Interviewer: The target is a CENP-V/GFA domain-containing protein from Alphaproteobacteria: MKQTGRCYCGDLHYEFTGPVHSQILCHCRECRYLSGGSANASIVIAEESFQWTKGEPKTYQRSDLETPRTRFFCENCGTHICVKSPPRPGMLVLKIGSLDEHSWFKPEAAIYCCDKQEFHVIPEGIKVLDKA

The starting binder is a nanobody: QVQLQESGGGLVQPGGSLRLSCAASGSIDVFLFPGWYRQDPGKGRELVALISSRGVTNYAGSVKGRFTISRDNAKNTVYLEMSSLKPEDTAVYYCNAATFEESEYDEQFWGQGTQVTVSS

Folding the sequences together gives this model.
Amino acid sequence: MKQTGRCYCGDLHYEFTGPVHSQILCHCRECRYLSGGSANASIVIAEESFQWTKGEPKTYQRSDLETPRTRFFCENCGTHICVKSPPRPGMLVLKIGSLDEHSWFKPEAAIYCCDKQEFHVIPEGIKVLDKA
Amino acid sequence: QVQLQESGGGLVQPGGSLRLSCAASGSIDVFLFPGWYRQDPGKGRELVALISSRGVTNYAGSVKGRFTISRDNAKNTVYLEMSSLKPEDTAVYYCNAATFEESEYDEQFWGQGTQVTVSS
Repeated sequence: MKQTGRCYCGDLHYEFTGPVHSQILCHCRECRYLSGGSANASIVIAEESFQWTKGEPKTYQRSDLETPRTRFFCENCGTHICVKSPPRPGMLVLKIGSLDEHSWFKPEAAIYCCDKQEFHVIPEGIKVLDKA
Repeated sequence: QVQLQESGGGLVQPGGSLRLSCAASGSIDVFLFPGWYRQDPGKGRELVALISSRGVTNYAGSVKGRFTISRDNAKNTVYLEMSSLKPEDTAVYYCNAATFEESEYDEQFWGQGTQVTVSS
């Protein structure tokens, strides 16, 4: 089934059609910077099932790392769309907040809960890991 | 800590089959996205197959239709069934479990590798 999404301002649009490999809430320290204070709610999909349908994203990689993640975002509005992870080539980590429809999102686990903030609430019935 | 041990490699003729096993010595629960990689001498490791906690699989194009990845979470073990083996499948095969999909923390667990040789 085709899923669609976009950045806040509408300059970027995308779609994907492949299966969803994983559904995760990540509370790590990196995610606090990137989410603005929430856990990152993410899904893992095959990169080959994903395409930009409007616009071109800007990218960011940390310059102090040998194999940094590549983070894709809208340069106009800042919406963080997805991440390519070197340890998982051919896979893409997509932020669910930019999806047009995400009511199907059902996280399997909360990871890096050792970094979880006191005000965060984890859904009942999912696995809770200090790290992944 | 998770430690991974591969087994099942060996010498096989073209067209043959092998089953690789990756046993984990700690909890390698549904969230350590395990996979198989392979490496020829002097090259980087290439992805062969991944399996998610939900059993969704992804294969390199060169092995699709010939290899099957599976997992047994009760035994903390991941398998790679290889069939219709070709000389180009000759490589050291590594099991991998990574805990970070989005974070810059690079906590990956690799086994020592198991040699697969397909001799024509």

What is the site like?

Designer: The target offers nonpolar strand residues, including Ile24, Val44, Met91, Val93 and Ile111, among charged ones such as Glu30, Arg69, Arg71, Arg88 and Lys95. Numbering is sequential along each chain, with no antibody scheme. Every structure and binding outcome here is computed rather than measured.

Interviewer: The first step makes Asp29→Pro and Phe33→Tyr in the binder's CDR1 loop, with Leu50→Pro and Val56→Ala in CDR2. What happens?

Designer: The start, our baseline, has no reliable placement on the target, so its contacts are unknown. The variant ranks lower. It has no reliable placement either, leaving the drop unexplained.

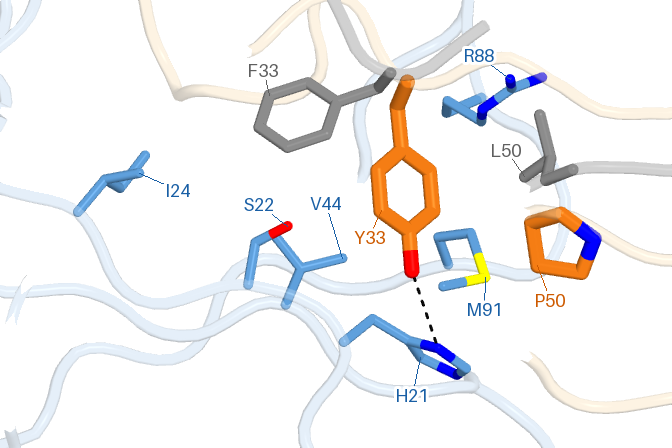
Phe33→Tyr and Leu50→Pro with target His21, Val44 and Arg88; old side chains are gray, new ones orange and target residues blue. The close-ups each come from a single predicted structure, whose polar contacts are dashed; some don't hold up in repeat predictions, and the text doesn't count them.

Interviewer: What about Val56→Glu, with Glu104→Tyr in CDR3?

Designer: That pair comes out behind the start in the prediction. Neither design settles into a position from which to read a cause.

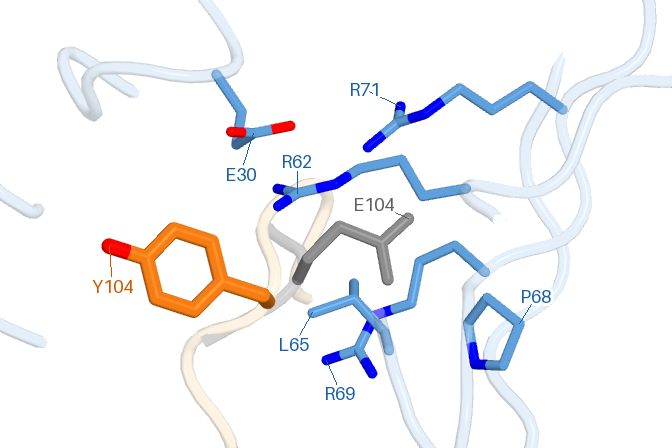
Glu104→Tyr with target Glu30, Arg62 and Arg71.

Interviewer: And Arg54→Leu in CDR2, with Glu101→Met in CDR3?

Designer: Two charged residues without known partners become nonpolar. The design ranks higher and becomes the baseline. Leu54 rests against target His21 and Glu108, while Met101 makes backbone hydrogen bonds with target Arg69 and Ser85. Shedding charge may make these positions easier to bury, though either edit could be responsible.

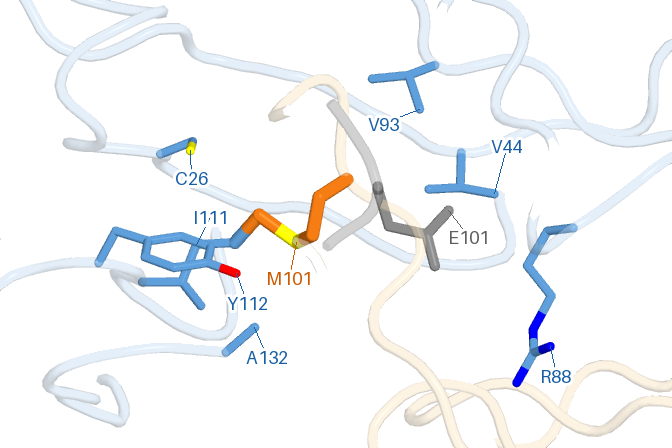
Glu101→Met with target Val44, Arg88 and Val93.

Interviewer: How do Leu50→Asn and Phe100→Arg fare?

Designer: Leu50 lies against target Arg88 and Met91, and CDR3's Phe100 against target Val44 and Val93. The edits are predicted to weaken binding greatly, and the placement becomes uncertain. Polar groups probably suit these greasy contacts poorly.

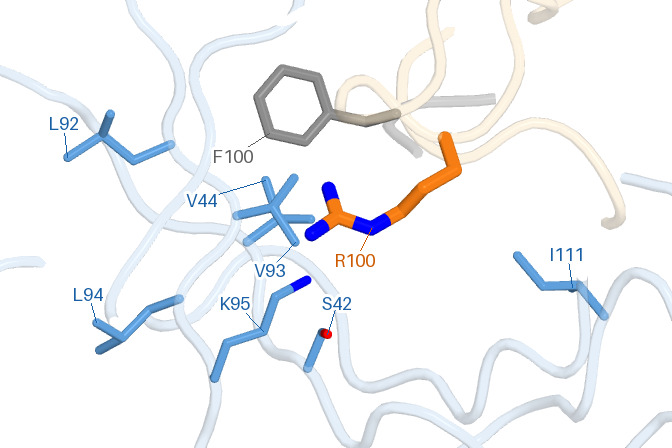
Phe100→Arg, laid onto the earlier design's pose, with target Val44, Val93 and Lys95.

Interviewer: Suppose we take Ser52→Asn in CDR2 and Phe100→Gln?

Designer: Ser52 touches target His21 and hydrogen-bonds to its backbone; Phe100 covers the two target valines. This is a poorer predicted binder, with no dependable placement. Asparagine may crowd the serine's spot, or glutamine may be too polar for the valines.

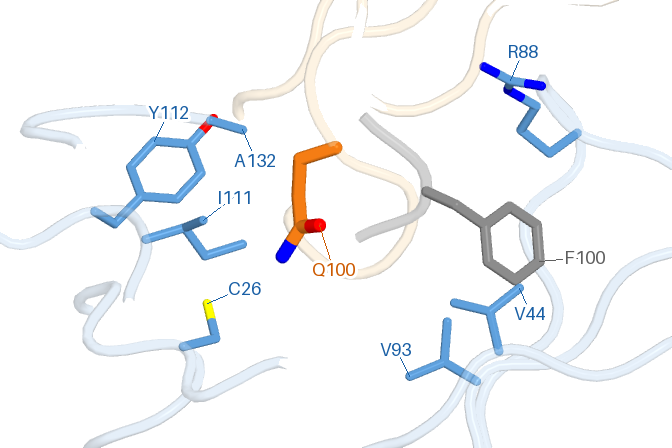
Phe100→Gln with target Val44, Val93 and Ile111.

Interviewer: What of Leu50→Tyr with three CDR3 edits, Asn96→Glu, Phe100→Ile and Glu102→Asp?

Designer: Leu50 and Phe100 sit as before. Asn96 hydrogen-bonds to target Arg88, and Glu102 bonds with target Asn40, Ser42, Arg71 and Lys95. The variant ranks about level, so the baseline stays. Tyr50 still meets target Met91, and Glu96 forms a salt bridge with target Arg88. Ile100 leaves the valines, while Asp102 loses target Asn40 but retains the Lys95 salt bridge. Gains and losses may cancel.

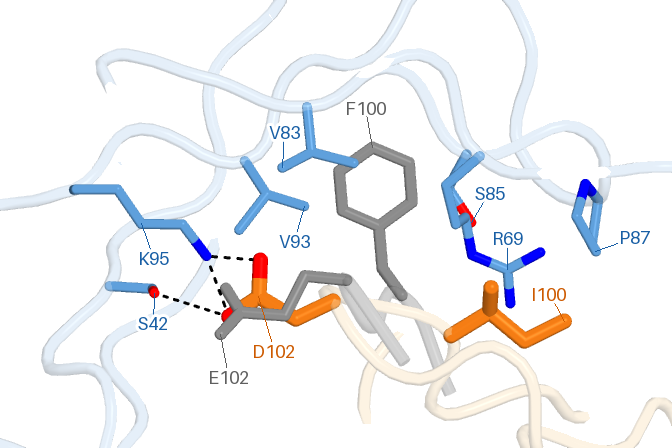
Glu102→Asp and Phe100→Ile with target Ser42, Ser85, Val93 and Lys95.

Interviewer: Next come Asn58→His in CDR2, and Asn96→Asp and Ser103→Gly in CDR3. What changes?

Designer: Asn58 touches target Met91, Asn96 bonds to target Arg88, and Ser103 touches target Cys28 and has a backbone bond with target Arg69. The trio comes out ahead in the prediction and is carried forward. His58 keeps the methionine contact and Gly103 the backbone bond. Asp96 gains a salt bridge with target Arg88, as does the unedited Glu104 with target Arg71. Better charge pairing may contribute.

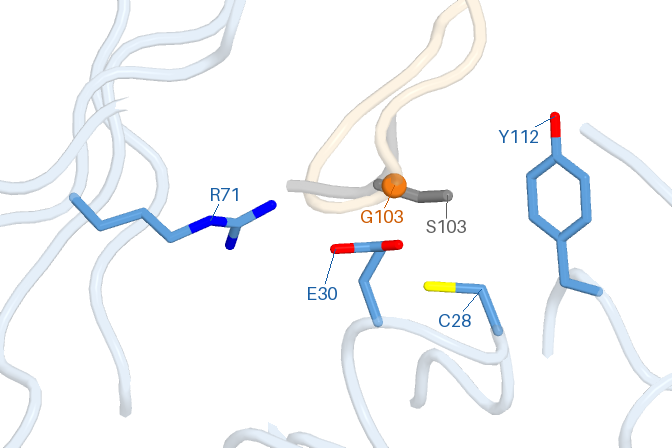
Ser103→Gly with target Cys28, Glu30 and Tyr112.

Interviewer: Then Thr57→Ala in CDR2, with Asp96→Asn, Thr99→Leu and Gly103→Gln in CDR3?

Designer: Thr57 only grazes target His21, and Thr99 target Arg88 and Ala132. Asp96 has its salt bridge and Gly103 its backbone bond. The result is a far better predicted binder and the new baseline.

Leu99 nestles against target Ile111, Tyr112, Leu129 and Lys131. Gln103 keeps the backbone bond and reaches target Cys28, Glu30 and Tyr112. Ala57 remains marginal, and Asn96 returns to a hydrogen bond, so that salt bridge looks dispensable. The larger side chains at 99 and 103 probably fill unused space, although neither is tested alone.

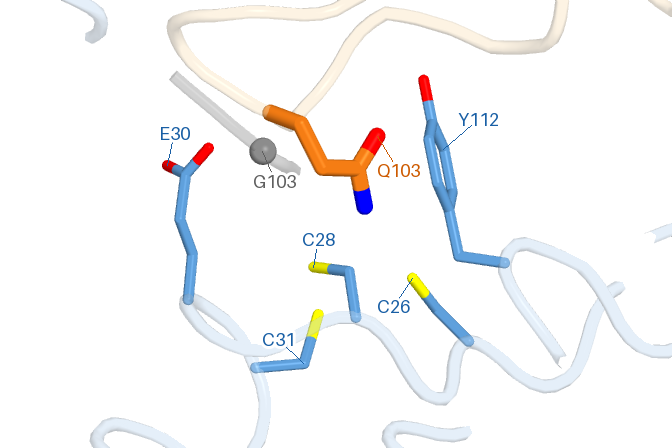
Gly103→Gln with target Cys28, Glu30 and Tyr112.

Interviewer: From there, what do Phe33→Gln, Ser53→Asn, Glu102→Gly and Phe109→Met do?

Designer: Phe33 contacts target His21, Ser22, Val44 and Arg88, and CDR2's Ser53 hydrogen-bonds to target Glu108. In CDR3, Glu102 pairs with target Arg71 and Lys95, and Phe109 touches target Ala132. This step ranks far lower. Gln33 keeps a backbone bond but trades the ring's packing for target Met91, Gly102 loses both salt bridges, and the other two contacts fade. Leaving those positive charges without their partner is one likely cost.

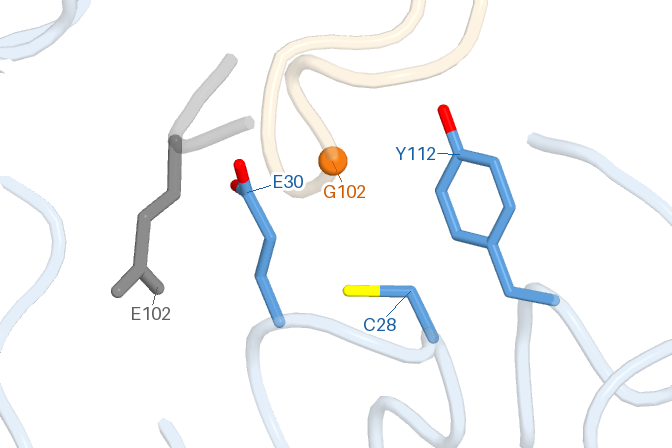
Glu102→Gly, with the old binder laid onto the new pose, beside target Cys28, Glu30 and Tyr112.

Interviewer: How about Met101→Asn, Glu102→Tyr and Glu104→Asp?

Designer: Met101 now lies against target Val44, Ser85, Arg88, Met91 and Val93. Glu102 holds its salt bridges, and Glu104 meets target Glu30, Leu65, Pro68 and Arg69. The variant comes out far behind in the prediction. Asn101 makes only glancing contacts, and Tyr102 swaps the bridges for target Cys28 and Tyr112. Asp104 pairs with target Arg62 and Arg71 but approaches the like-charged target Glu30. The new pairings apparently cannot replace what is lost.

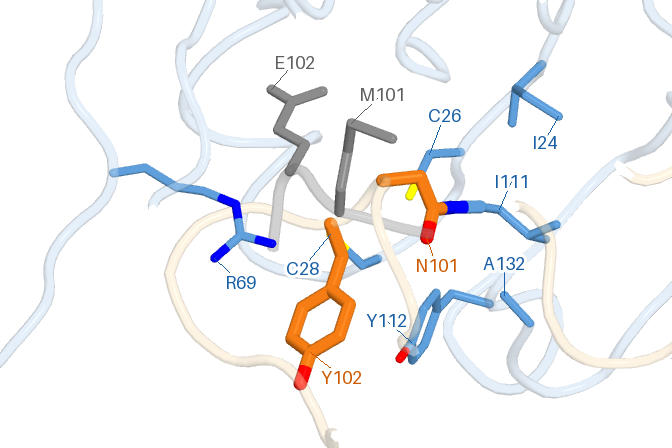
Glu102→Tyr and Met101→Asn with target Cys28, Arg69 and Tyr112.

Interviewer: And Val30→Met in CDR1, with Gln103→Trp and Asp106→Leu in CDR3?

Designer: Val30 touches target Leu129, Gln103 lies against target Cys28, Glu30 and Tyr112, and Asp106 hydrogen-bonds to that tyrosine. Binding is predicted to weaken sharply. Met30 finds no lasting partner, Trp103 reaches nothing new, and Leu106 exchanges the hydrogen bond for contact with target Pro87. Glu102 also loses its backbone bond with target Arg69, suggesting that the added bulk shifts the loop.

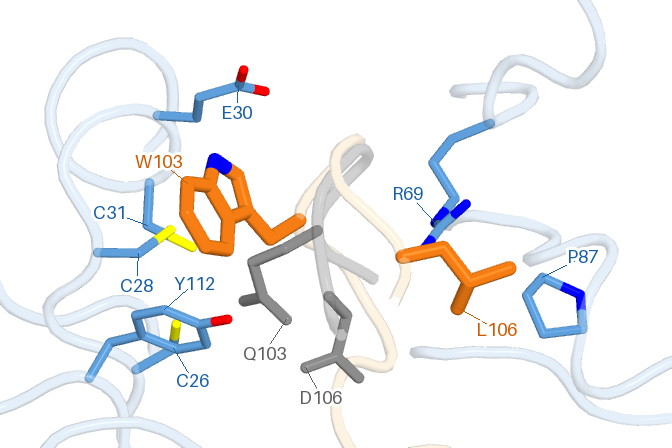
Gln103→Trp and Asp106→Leu with target Cys28, Glu30, Pro87 and Tyr112.

Interviewer: What follows from Phe33→His, Ser52→Ala, Tyr105→Ser and Gln108→Val?

Designer: Phe33 and Ser52 both meet target His21. In CDR3, Tyr105 hydrogen-bonds to target Arg62 and Gln108 to target Arg88. This is a much poorer predicted binder. His33 retains packing only with target Val44, Ala52 loses the serine's hydrogen bond, and Ser105 and Val108 disengage. Several small losses probably add up.

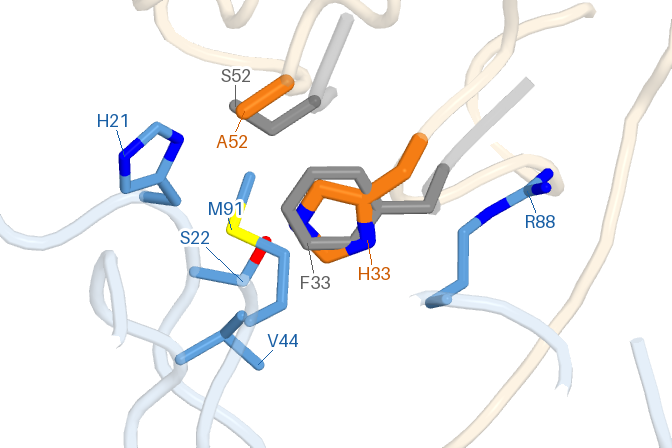
Phe33→His and Ser52→Ala with target His21, Ser22, Val44 and Arg88.

Interviewer: Where do His58→Asn, Phe100→Trp, Met101→Glu and Gln103→Ser land?

Designer: His58 touches target Gly90 and Met91. Phe100 covers target Ile24, Val44, Val93 and Ile111, with Met101 sharing the valines and Gln103 beside target Glu30. The design ranks far lower. Trp100 takes over the methionine's partners, while Glu101 touches only target Tyr112. Asn58 and Ser103 each contact less. A charge at 101 seems unsuited to the nonpolar patch and may rearrange the loop.

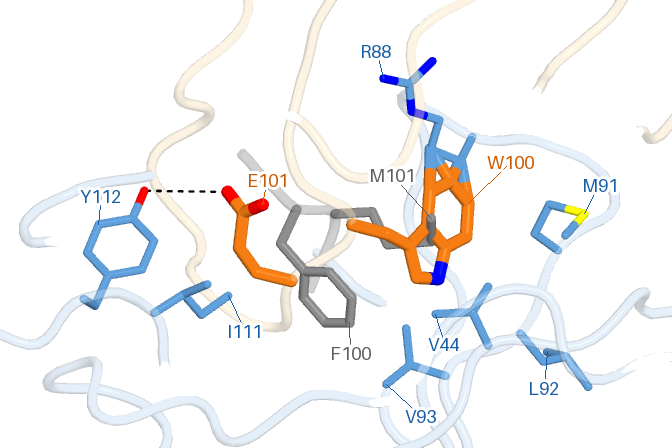
Phe100→Trp and Met101→Glu with target Val44, Met91, Val93 and Tyr112.

Interviewer: What about Phe31→Tyr and Leu32→Ile in CDR1, plus Leu54→Phe?

Designer: Phe31 touches target Ala132, Leu32 skims the surface around target Ile24, and Leu54 rests on target Glu108. These edits come out far behind in the prediction. Tyr31 loses its contact, Ile32 settles against target Ile24, and Phe54 keeps its partner. Farther away, Glu102 loses its backbone bond and Glu104 nears target Glu30. The local contacts don't explain so large a drop.

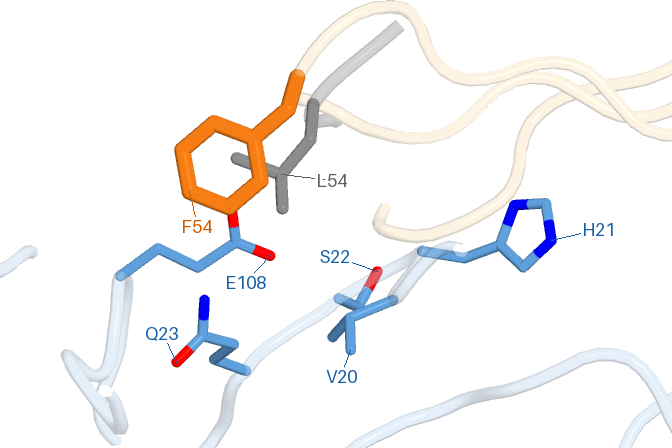
Leu54→Phe with target His21, Ser22 and Glu108.

Interviewer: And Leu50→Val, Val56→Ile, Ala97→Glu and Phe100→Trp?

Designer: Leu50 meets target Arg88 and Met91, and Val56 target Pro19 and His21. CDR3's Ala97 brushes target Arg88, and Phe100 occupies its nonpolar patch. The edits are predicted to weaken binding greatly. Val50 no longer reaches the arginine, Glu97 forms no salt bridge with it, and Ile56 keeps the same partners. Trp100 loses target Ile24 and Ile111, so shape may matter more than size.

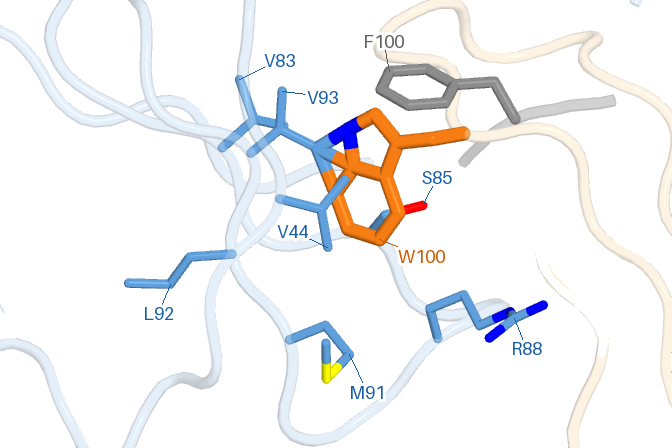
Phe100→Trp with target Val44, Met91 and Val93.

Interviewer: How do Phe100→Gly and Tyr105→Arg compare?

Designer: Phe100 fills that same patch, and Tyr105 leans on and bonds to target Arg62. The pair ranks far below the baseline. Both new residues make only faint contact. Glycine probably leaves the patch uncovered, and the new arginine may be repelled by the target's.

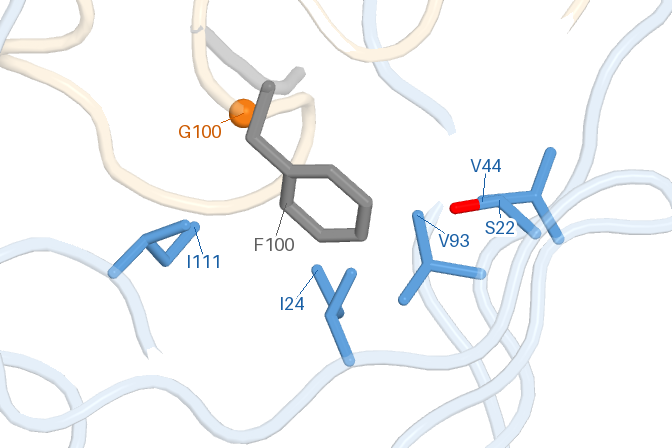
Phe100→Gly with target Ile24, Val44, Val93 and Ile111.

Interviewer: Which design ranks highest overall?

Designer: The baseline from step eight: QVQLQESGGGLVQPGGSLRLSCAASGSIDVFLFPGWYRQDPGKGRELVALISSLGVAHYAGSVKGRFTISRDNAKNTVYLEMSSLKPEDTAVYYCNAALFMEQEYDEQFWGQGTQVTVSS

It carries Arg54→Leu, Thr57→Ala, Asn58→His, Thr99→Leu, Glu101→Met and Ser103→Gln. It is a far better predicted binder than the start, with a confidently modelled interface.

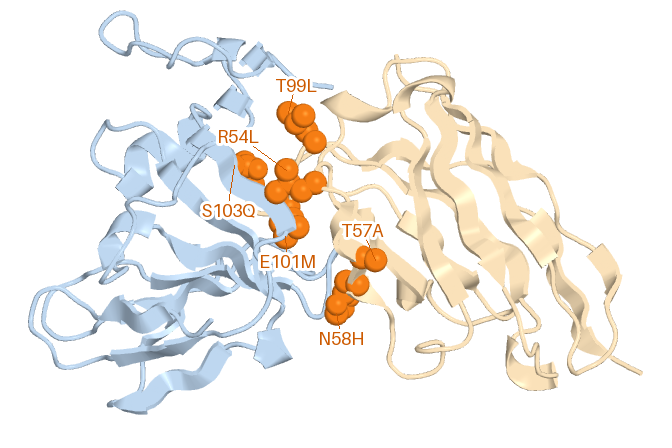
The whole final complex, with the target pale blue, the binder pale orange and side chains that differ from the start as orange spheres.

Interviewer: So what does this target want from a binder?

Designer: The predictions favor a nonpolar CDR3 stretch, Leu99, Phe100 and Met101, over the target surface around Val44, Val93 and Ile111. Beside it, they favor an acid at 102 facing target Lys95, glutamine at 103, and backbone bonds with target Arg69. Binder Phe33 and Leu50 add packing, while Ser52, Asn96, Tyr105, Asp106 and Gln108 supply hydrogen bonds.

Because the edits come in groups, each position's preference is an inference. With that caution, the predictions favor keeping those hydrogen bonds and the acid at 102, and avoiding polar or charged side chains at 100 and 101, glycine at 100, and tryptophan at 100 or 103.